Biochemist: The target is a TIM barrel protein from Clostridium perfringens: MDEETLNKLNLNIKYALNILKPHGINLFLENNSKLGPIFTTTDEIQKIFSQNADLEFLLDIAHIYNINHLQDLINIKYPKILHIADRHFDVIHEHLPIGHGEIDFQHIFSKLLPQYNGKIILEIVNKDSDIINSKNLIQNFLNNQINNKPYLSYLKQEHSVHNIH

The starting minibinder is: MKKLRPVYILVLRLGPSNEELPGMERISLEQMMDERNFSEEDKKELKEALENYADLIRKYVPGNPSIDFLVKPYPYYEEED

Predicted structure:
């Protein structure tokens, strides 16, 4: 993305932020998948967040190139919302149930996002058993953080979240 | 007892206009602006900023890129400041 276009994007984000903030509405940007044409690289994400401190980050962990890329993105802007799915890093596009890919979620929640207390959303379009199993695995990784249990939400059932604790 | 308000967020993402977004309930931008008592000026200016953003994105995502305006993550309510 060229510098002039990026500056214009940031200007319109700032206008939107200024209108939304008095109304108590947060604006989030999500990082795109590695197949996407923009908002995939560390440099692009840095440039978007550098001019708008009030812009929040919805970080999709399945969109990263590798774990080092994830660490870089977290360092740019601490994400208040995560989209989580698993994948194989050499596969072009995947959103797998947790544990079915190569992402080391134990490492992520113990080292990269220790004591994470934001909102976690499972972005998995699979049968209910896969969603429930994925939620349980993520909760186990979060319990190993010792001090915090972030809010975990998933596709279909707000009420089943209350029963699984 | 503290007063509660609906939680609204707006998400800039590139993807299909999603029929299913896990952990979120979609409502229209217009409905959200009405519920939060946006002035007609604020409605116009927000729509213009978002459309300008979308137009700039179209240089990189040919056709009609979907920019999602997600408004209601779970839980639906928060305490007012």
């Amino acid at each position: 993305m060229d510098e002039e276009t990026l500056n214009k994007l940031n200007l319109n984000i700032k206008y939107a932020l200024n209108i939304l903030k008095p109304h108590g509405i947060n604006l989030f940007l999500e990082n795109n998948s590695k197949l996407g044409p923009i908002f995939t690289t560390t440099d692009e994400i840095q440039k978007i967040f550098s001019q708008n401190a009030d812009l929040e980050f919805l970080l999709d962990i399945a969109h990263i190139y590798n774990i080092n890329h994830l660490q870089d993105l977290i360092n740019i802007k601490y994400p208040k919302i995560l989209h989580i799915a698993d994948r194989h890093f050499d596969v072009i596009h995947e959103h797998l149930p947790i544990g079915h890919g190569e992402i080391d979620f134990q490492h992520i929640f113990s080292k990269l996002l220790p004591q994470y207390n934001g909102k976690i959303i499972l972005e998995i379009v699979n049968k209910d058993s896969d969603i429930i199993n994925s939620k349980n695995l993520i909760q186990n990784f979060l319990n190993n953080q010792i001090n915090n249990k972030p809010y975990l939400s998933y596709l279909k059932q707000e009420h089943s979240v209350h029963n699984i604790h | 007892m503290k007063k509660l308000r609906p939680v609204y967020i707006l998400v800039l993402r590139l993807g299909p206009s999603n029929e299913e977004l896990p952990g979120m309930e979609r409502i229209s931008l217009e409905q959200m602006m009405d519920e939060r008592n946006f002035s007609e000026e604020d409605k116009k200016e927000l729509k213009e900023a978002l459309e300008n953003y979308a137009d700039l994105i179209r240089k990189y995502v040919p056709g009609n890129p979907s920019i999602d305006f997600l408004v209601k993550p779970y839980p639906y309510y928060e305490e007012e400041d």

All structures and binding changes here are predictions, not measurements. If I67F were made, would binding suffer?

Structural biologist: No, it is predicted to hold steady. Neither Ile67 nor the larger Phe67, in a binder loop, keeps in contact with the target. Elsewhere, binder Leu12 and Ile57 lose touch with target Ile13 and Leu9, respectively. The starting design remains our template.

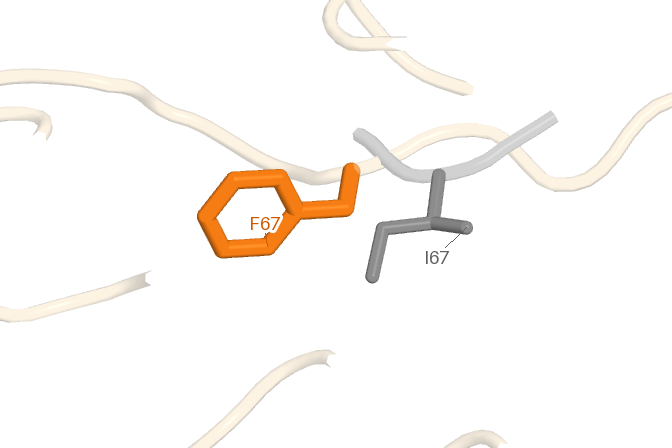
I67F, with the old side chain gray and the new one orange; target residues, blue in close-ups, are too distant to appear. Dashes in these pictures mark polar contacts in a single prediction; the description keeps to bonds found in a majority of the models.

Biochemist: Is the I9V mutant predicted to strengthen or weaken binding?

Structural biologist: Neither; predicted binding stays about the same. Ile9, on the binder's first strand, rests against target Phe28, and the shorter valine keeps that hydrophobic contact. Binder Asn52 also settles against target Asn12. The template stands.

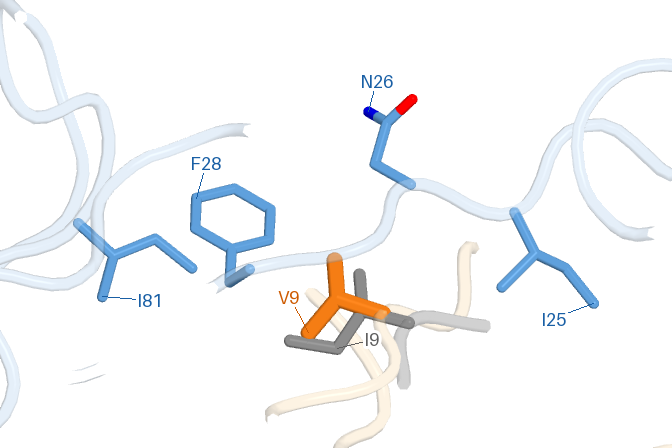
I9V beside target Ile25, Asn26, Phe28 and Ile81.

Biochemist: Does binding rise after F69Q?

Structural biologist: Yes, predicted binding rises. Neither phenylalanine nor the polar glutamine engages the target steadily from this binder loop, so the effect seems indirect. Binder Leu14 gains contact with target Asn32, and binder Tyr76 with target Ile121. Meanwhile, binder Asn52 loses its hydrogen bond to target Asn12, and binder Val61 leaves target Pro37. These exchanges don't clearly explain the gain. F69Q joins the template.

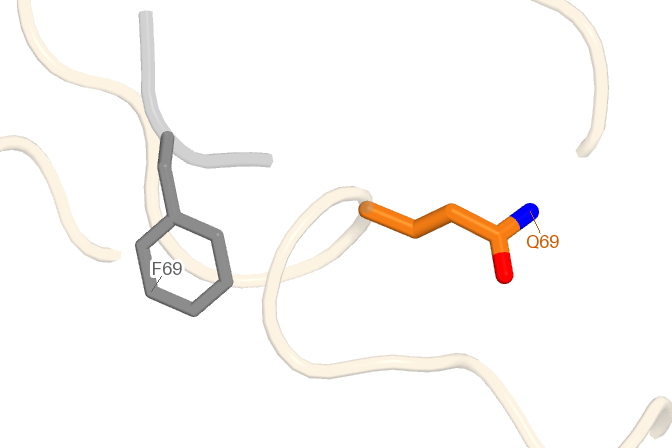
F69Q, with the old binder overlaid on the new pose and no target residue near enough to draw.

Biochemist: What is the verdict on I9W?

Structural biologist: Neutral, by prediction. Tryptophan keeps the strand's contact with target Phe28 and extends to target Ile81 and Lys119. Binder Tyr74 also meets target Leu58, His83 and Ile121, but binder Tyr76 leaves that isoleucine, and binder Lys59 loses its hydrogen bond to target Thr5. Gains and losses may cancel. Ile9 stays.

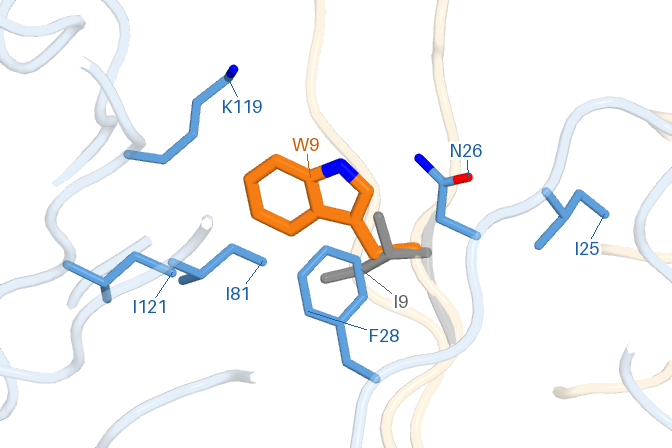
I9W among target Phe28, Ile81, Lys119 and Ile121.

Biochemist: In your view, does V61I make the binder stick better?

Structural biologist: No, modelled binding stays roughly where it was. Binder Val61, in a loop, touches target Ile38, and isoleucine reaches target Pro37 too. That extra nonpolar contact apparently adds little, and the template keeps valine.

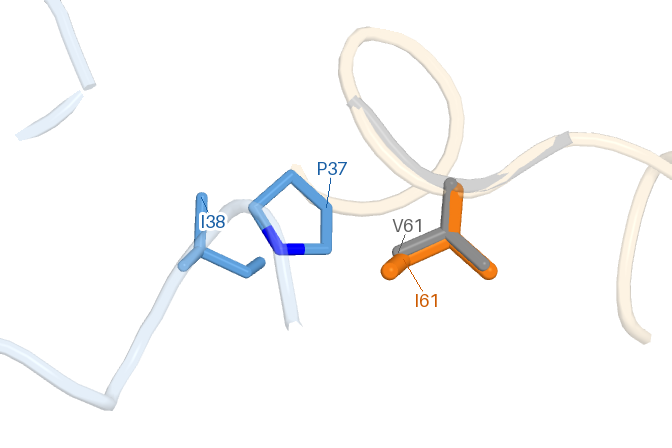
V61I next to target Pro37 and Ile38.

Biochemist: Is binding impaired by E19S?

Structural biologist: No, it is predicted to be preserved. The replacement removes a negative charge from a binder loop, but neither glutamate nor serine has a lasting target contact in this comparison. Glu19 is retained.

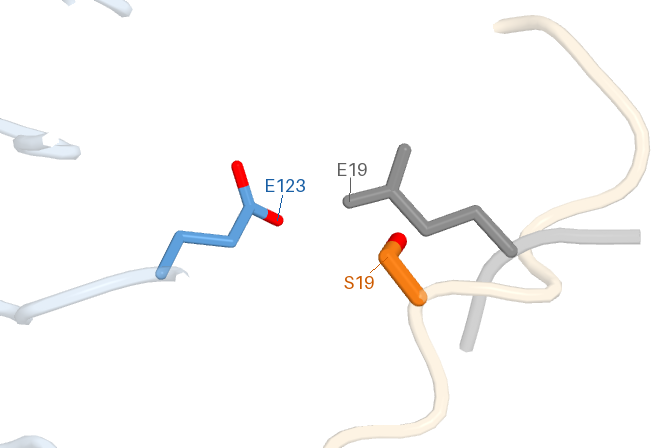
E19S near target Glu123, with the old binder overlaid on the new pose.

Biochemist: If P75R were made, would binding suffer?

Structural biologist: No, it is actually expected to improve. Neither proline nor arginine holds onto the target from this spot on the binder's third strand. Elsewhere, binder Pro22 and Met24 gain contacts with target Ile121 and Lys119, respectively, while binder Leu21 leaves target Glu123 and binder Tyr76 leaves target Ile121. Removing proline's backbone constraint might let the binder settle differently, but that is inference. The template now carries F69Q/P75R.

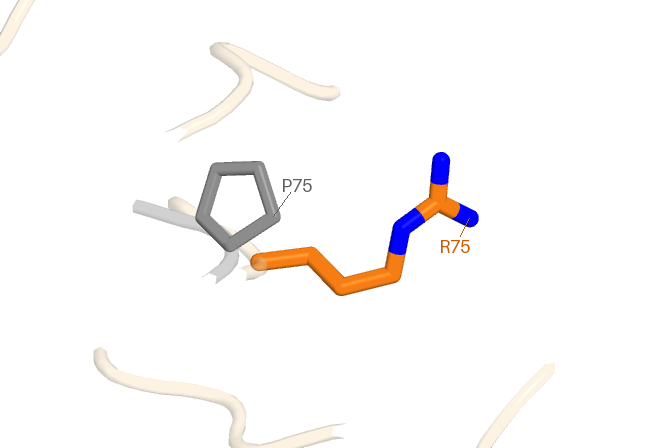
P75R, with no target residue close enough to show.

Biochemist: Should N52Y strengthen or weaken binding?

Structural biologist: Neither; computed binding is about level. Asn52, on the binder's second helix, only grazes target Asn12, whereas tyrosine lies against it, and the backbone of binder Ala49 gains a hydrogen bond to it. However, the helix loses contacts with target Ile13, Ala16 and Ile19, and binder Lys59 nears the similarly charged target Lys8, perhaps offsetting the gains. Asn52 stays.

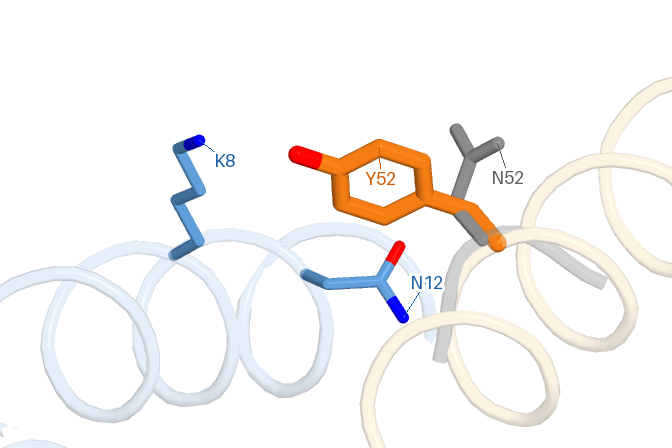
N52Y beside target Lys8 and Asn12.

Biochemist: Tell me whether binding rises after F38G.

Structural biologist: No, the prediction is flat. Binder Phe38, in a loop, covers target His23 and Ile25, while glycine merely brushes the histidine. Binder Tyr8 gains a backbone hydrogen bond with target Asn26, and binder Leu14 loses target Asn32. The ring looks dispensable, though the template keeps it.

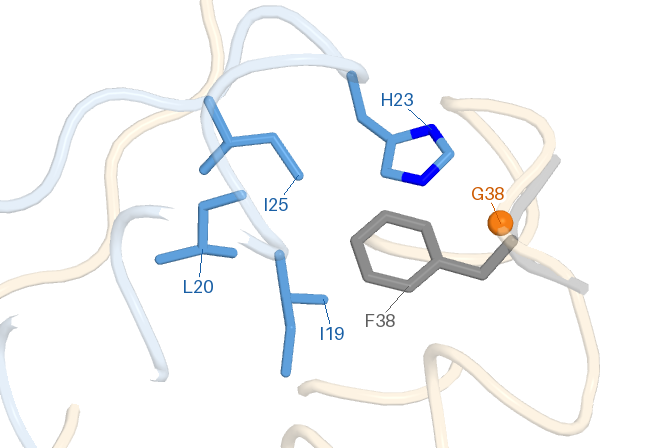
F38G facing target Ile19, Leu20, His23 and Ile25.

Biochemist: Your verdict on E45W?

Structural biologist: Predicted to be neutral. Glu45, on the binder's second helix, both touches target Tyr15 and hydrogen-bonds to it. Tryptophan keeps the contact without the bond, while binder Asn52 gains a hydrogen bond to target Asn12, possibly compensating. The template is unchanged.

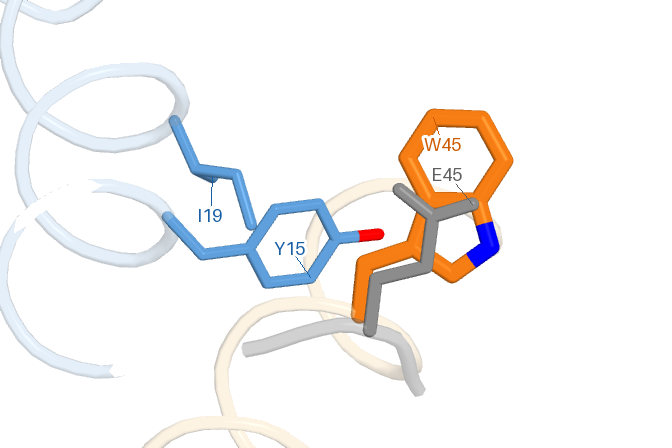
E45W alongside target Tyr15 and Ile19.

Biochemist: Would you expect L56M to make the binder stick better?

Structural biologist: No, I expect much the same binding. Leu56, also on that helix, nestles against target Thr5, Lys8 and Leu9. Flexible methionine keeps these and adds target Asn12, but binder Tyr53 and Ile57 lose target Ile13 and Leu9, respectively. Leucine remains.

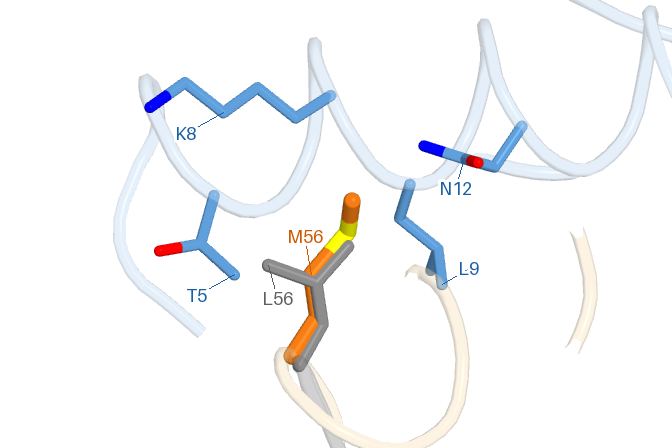
L56M against target Thr5, Lys8, Leu9 and Asn12.

Biochemist: Does M32N impair binding?

Structural biologist: No, modelled binding is preserved. Met32, on the binder's first helix, leans on target Ile25, which the shorter, polar asparagine scarcely reaches. The backbone hydrogen bond between binder Tyr8 and target Asn26 appears again and may make up the difference. Met32 stays.

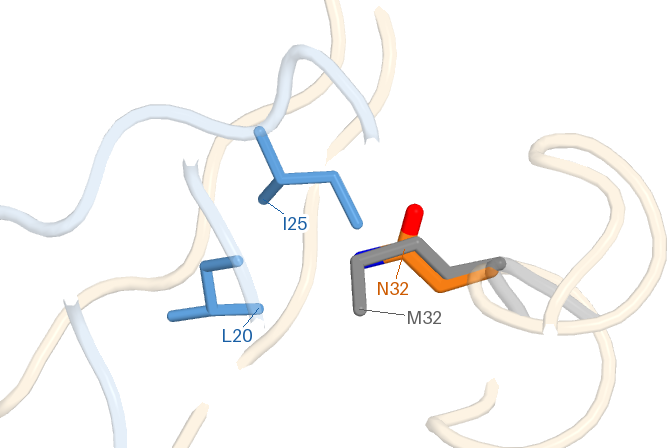
M32N near target Leu20 and Ile25.

Biochemist: Would binding suffer with F38I?

Structural biologist: No, it holds steady in the prediction. Isoleucine keeps phenylalanine's contact with target His23 but not target Ile25. Hydrogen bonds shuffle: binder Asp42 and the Arg36 backbone lose theirs to target His23, as does binder Glu45 to target Tyr15, while binder Tyr8 and Asn52 gain bonds to target Asn26 and Asn12, respectively. As with glycine, losing the ring seems tolerable, but the template stands.

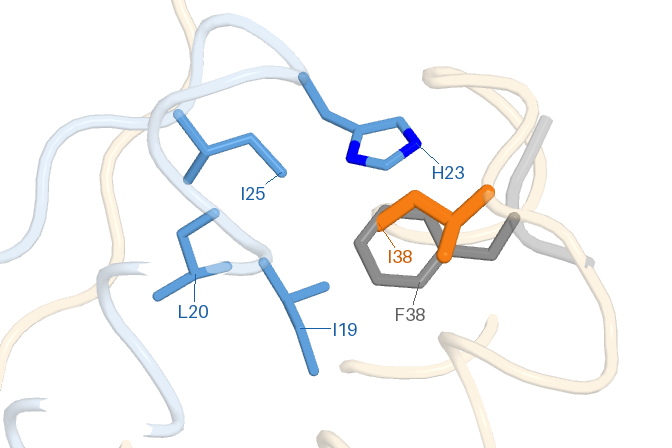
F38I facing target Ile19, Leu20, His23 and Ile25.

Biochemist: Is the L56E mutant predicted to bind more strongly or more weakly?

Structural biologist: Neither; predicted binding hardly moves. Glutamate retains leucine's contacts with target Lys8 and Leu9 but loses target Thr5. Binder Lys59 also loses its hydrogen bond to that threonine and approaches target Lys8. Leucine, methionine and glutamate all have a nonpolar stem, which may suffice here. Leu56 is kept.

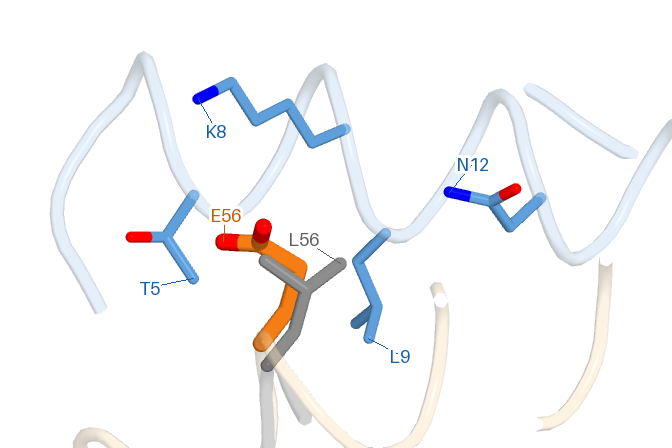
L56E beside target Thr5, Lys8, Leu9 and Asn12.

Biochemist: Does binding go up after A49Q?

Structural biologist: No, computed binding stays flat. Ala49, on the binder's second helix, touches target Tyr15. Glutamine keeps that contact and its amide hydrogen-bonds to target Asn12, but binder Glu45 lets go of target Tyr15, and binder Tyr53 of target Ile13. It looks like an even trade, and alanine stays.

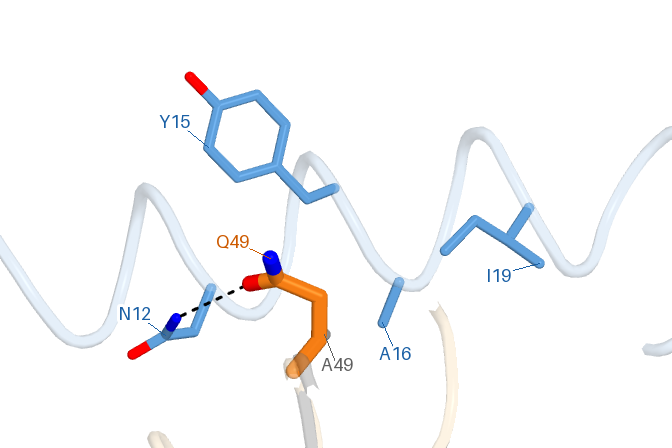
A49Q among target Asn12, Tyr15, Ala16 and Ile19.

Biochemist: Is binding impaired by L12F?

Structural biologist: No, it is expected to be preserved. Leu12, on the binder's first strand, fits against target Ile13, Leu27 and Leu29 and forms backbone hydrogen bonds with target Phe28 and Glu30. Phenylalanine keeps all but the Ile13 contact. Binder Tyr53 and Ile57 lose target Ile13 and Leu9, respectively, while binder Tyr8 pairs with target Asn26. Intact strand pairing may explain the tolerance. The template keeps leucine.

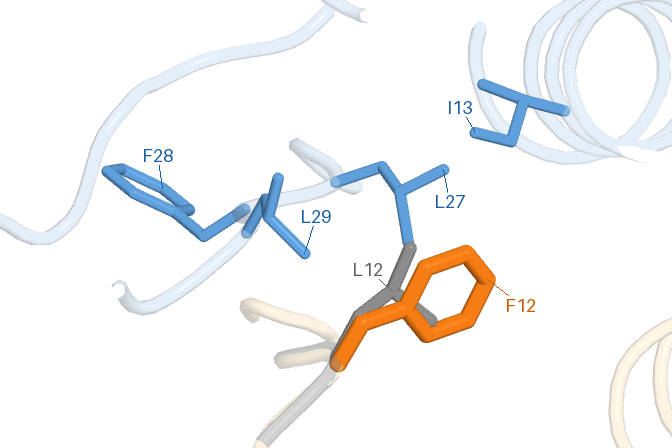
L12F with target Ile13, Leu27, Phe28 and Leu29.

Biochemist: Which design comes out best overall?

Structural biologist: The F69Q/P75R mutant, which is predicted to bind far better than the starting design: MKKLRPVYILVLRLGPSNEELPGMERISLEQMMDERNFSEEDKKELKEALENYADLIRKYVPGNPSIDQLVKPYRYYEEED

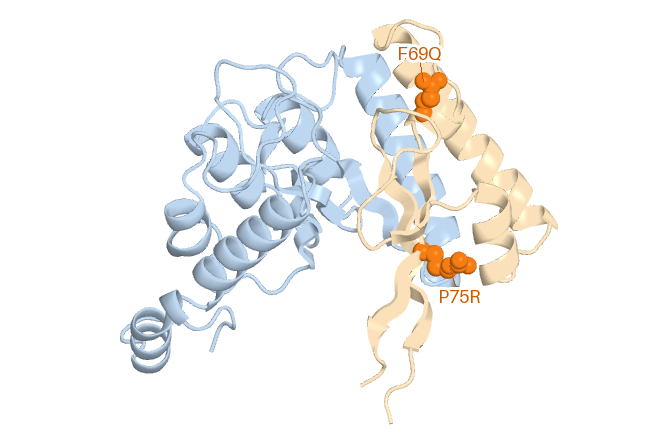
The final complex, with the target pale blue, the binder pale orange and the F69Q/P75R side chains as orange spheres.

Biochemist: So what does this target want from a binder?

Structural biologist: The predictions favor a paired strand and a helix with a hydrophobic face. In the confidently modelled final interface, binder Leu10 and Leu12 pair with the backbone of target Asn26, Phe28 and Glu30. Nonpolar side chains at binder positions 9 to 12 cover target Leu27, Phe28, Leu29 and their surroundings, and binder Arg13 forms a salt bridge with target Glu30.

On the helix, binder Leu46, Tyr53, Leu56 and Ile57 supply aliphatic and aromatic surface for target Leu9, Ile13, Leu20, Ile38 and Phe39. Binder Asp42, Glu45 and Tyr60 add hydrogen bonds to target His23, Tyr15 and Asp2, respectively. Many of these positions are never varied, so their needs are inferred from contacts alone.

Avoid counting on extra bulk or new contacts at the interface: larger side chains leave predicted binding level, often while displacing other contacts. No replacement is clearly harmful, and binder positions 32, 38 and 56 accept quite different chemistry. The predicted gains come from glutamine at 69 and arginine at 75, so the predictions favor keeping the contact surface while also exploring positions outside it, which may influence how it sits.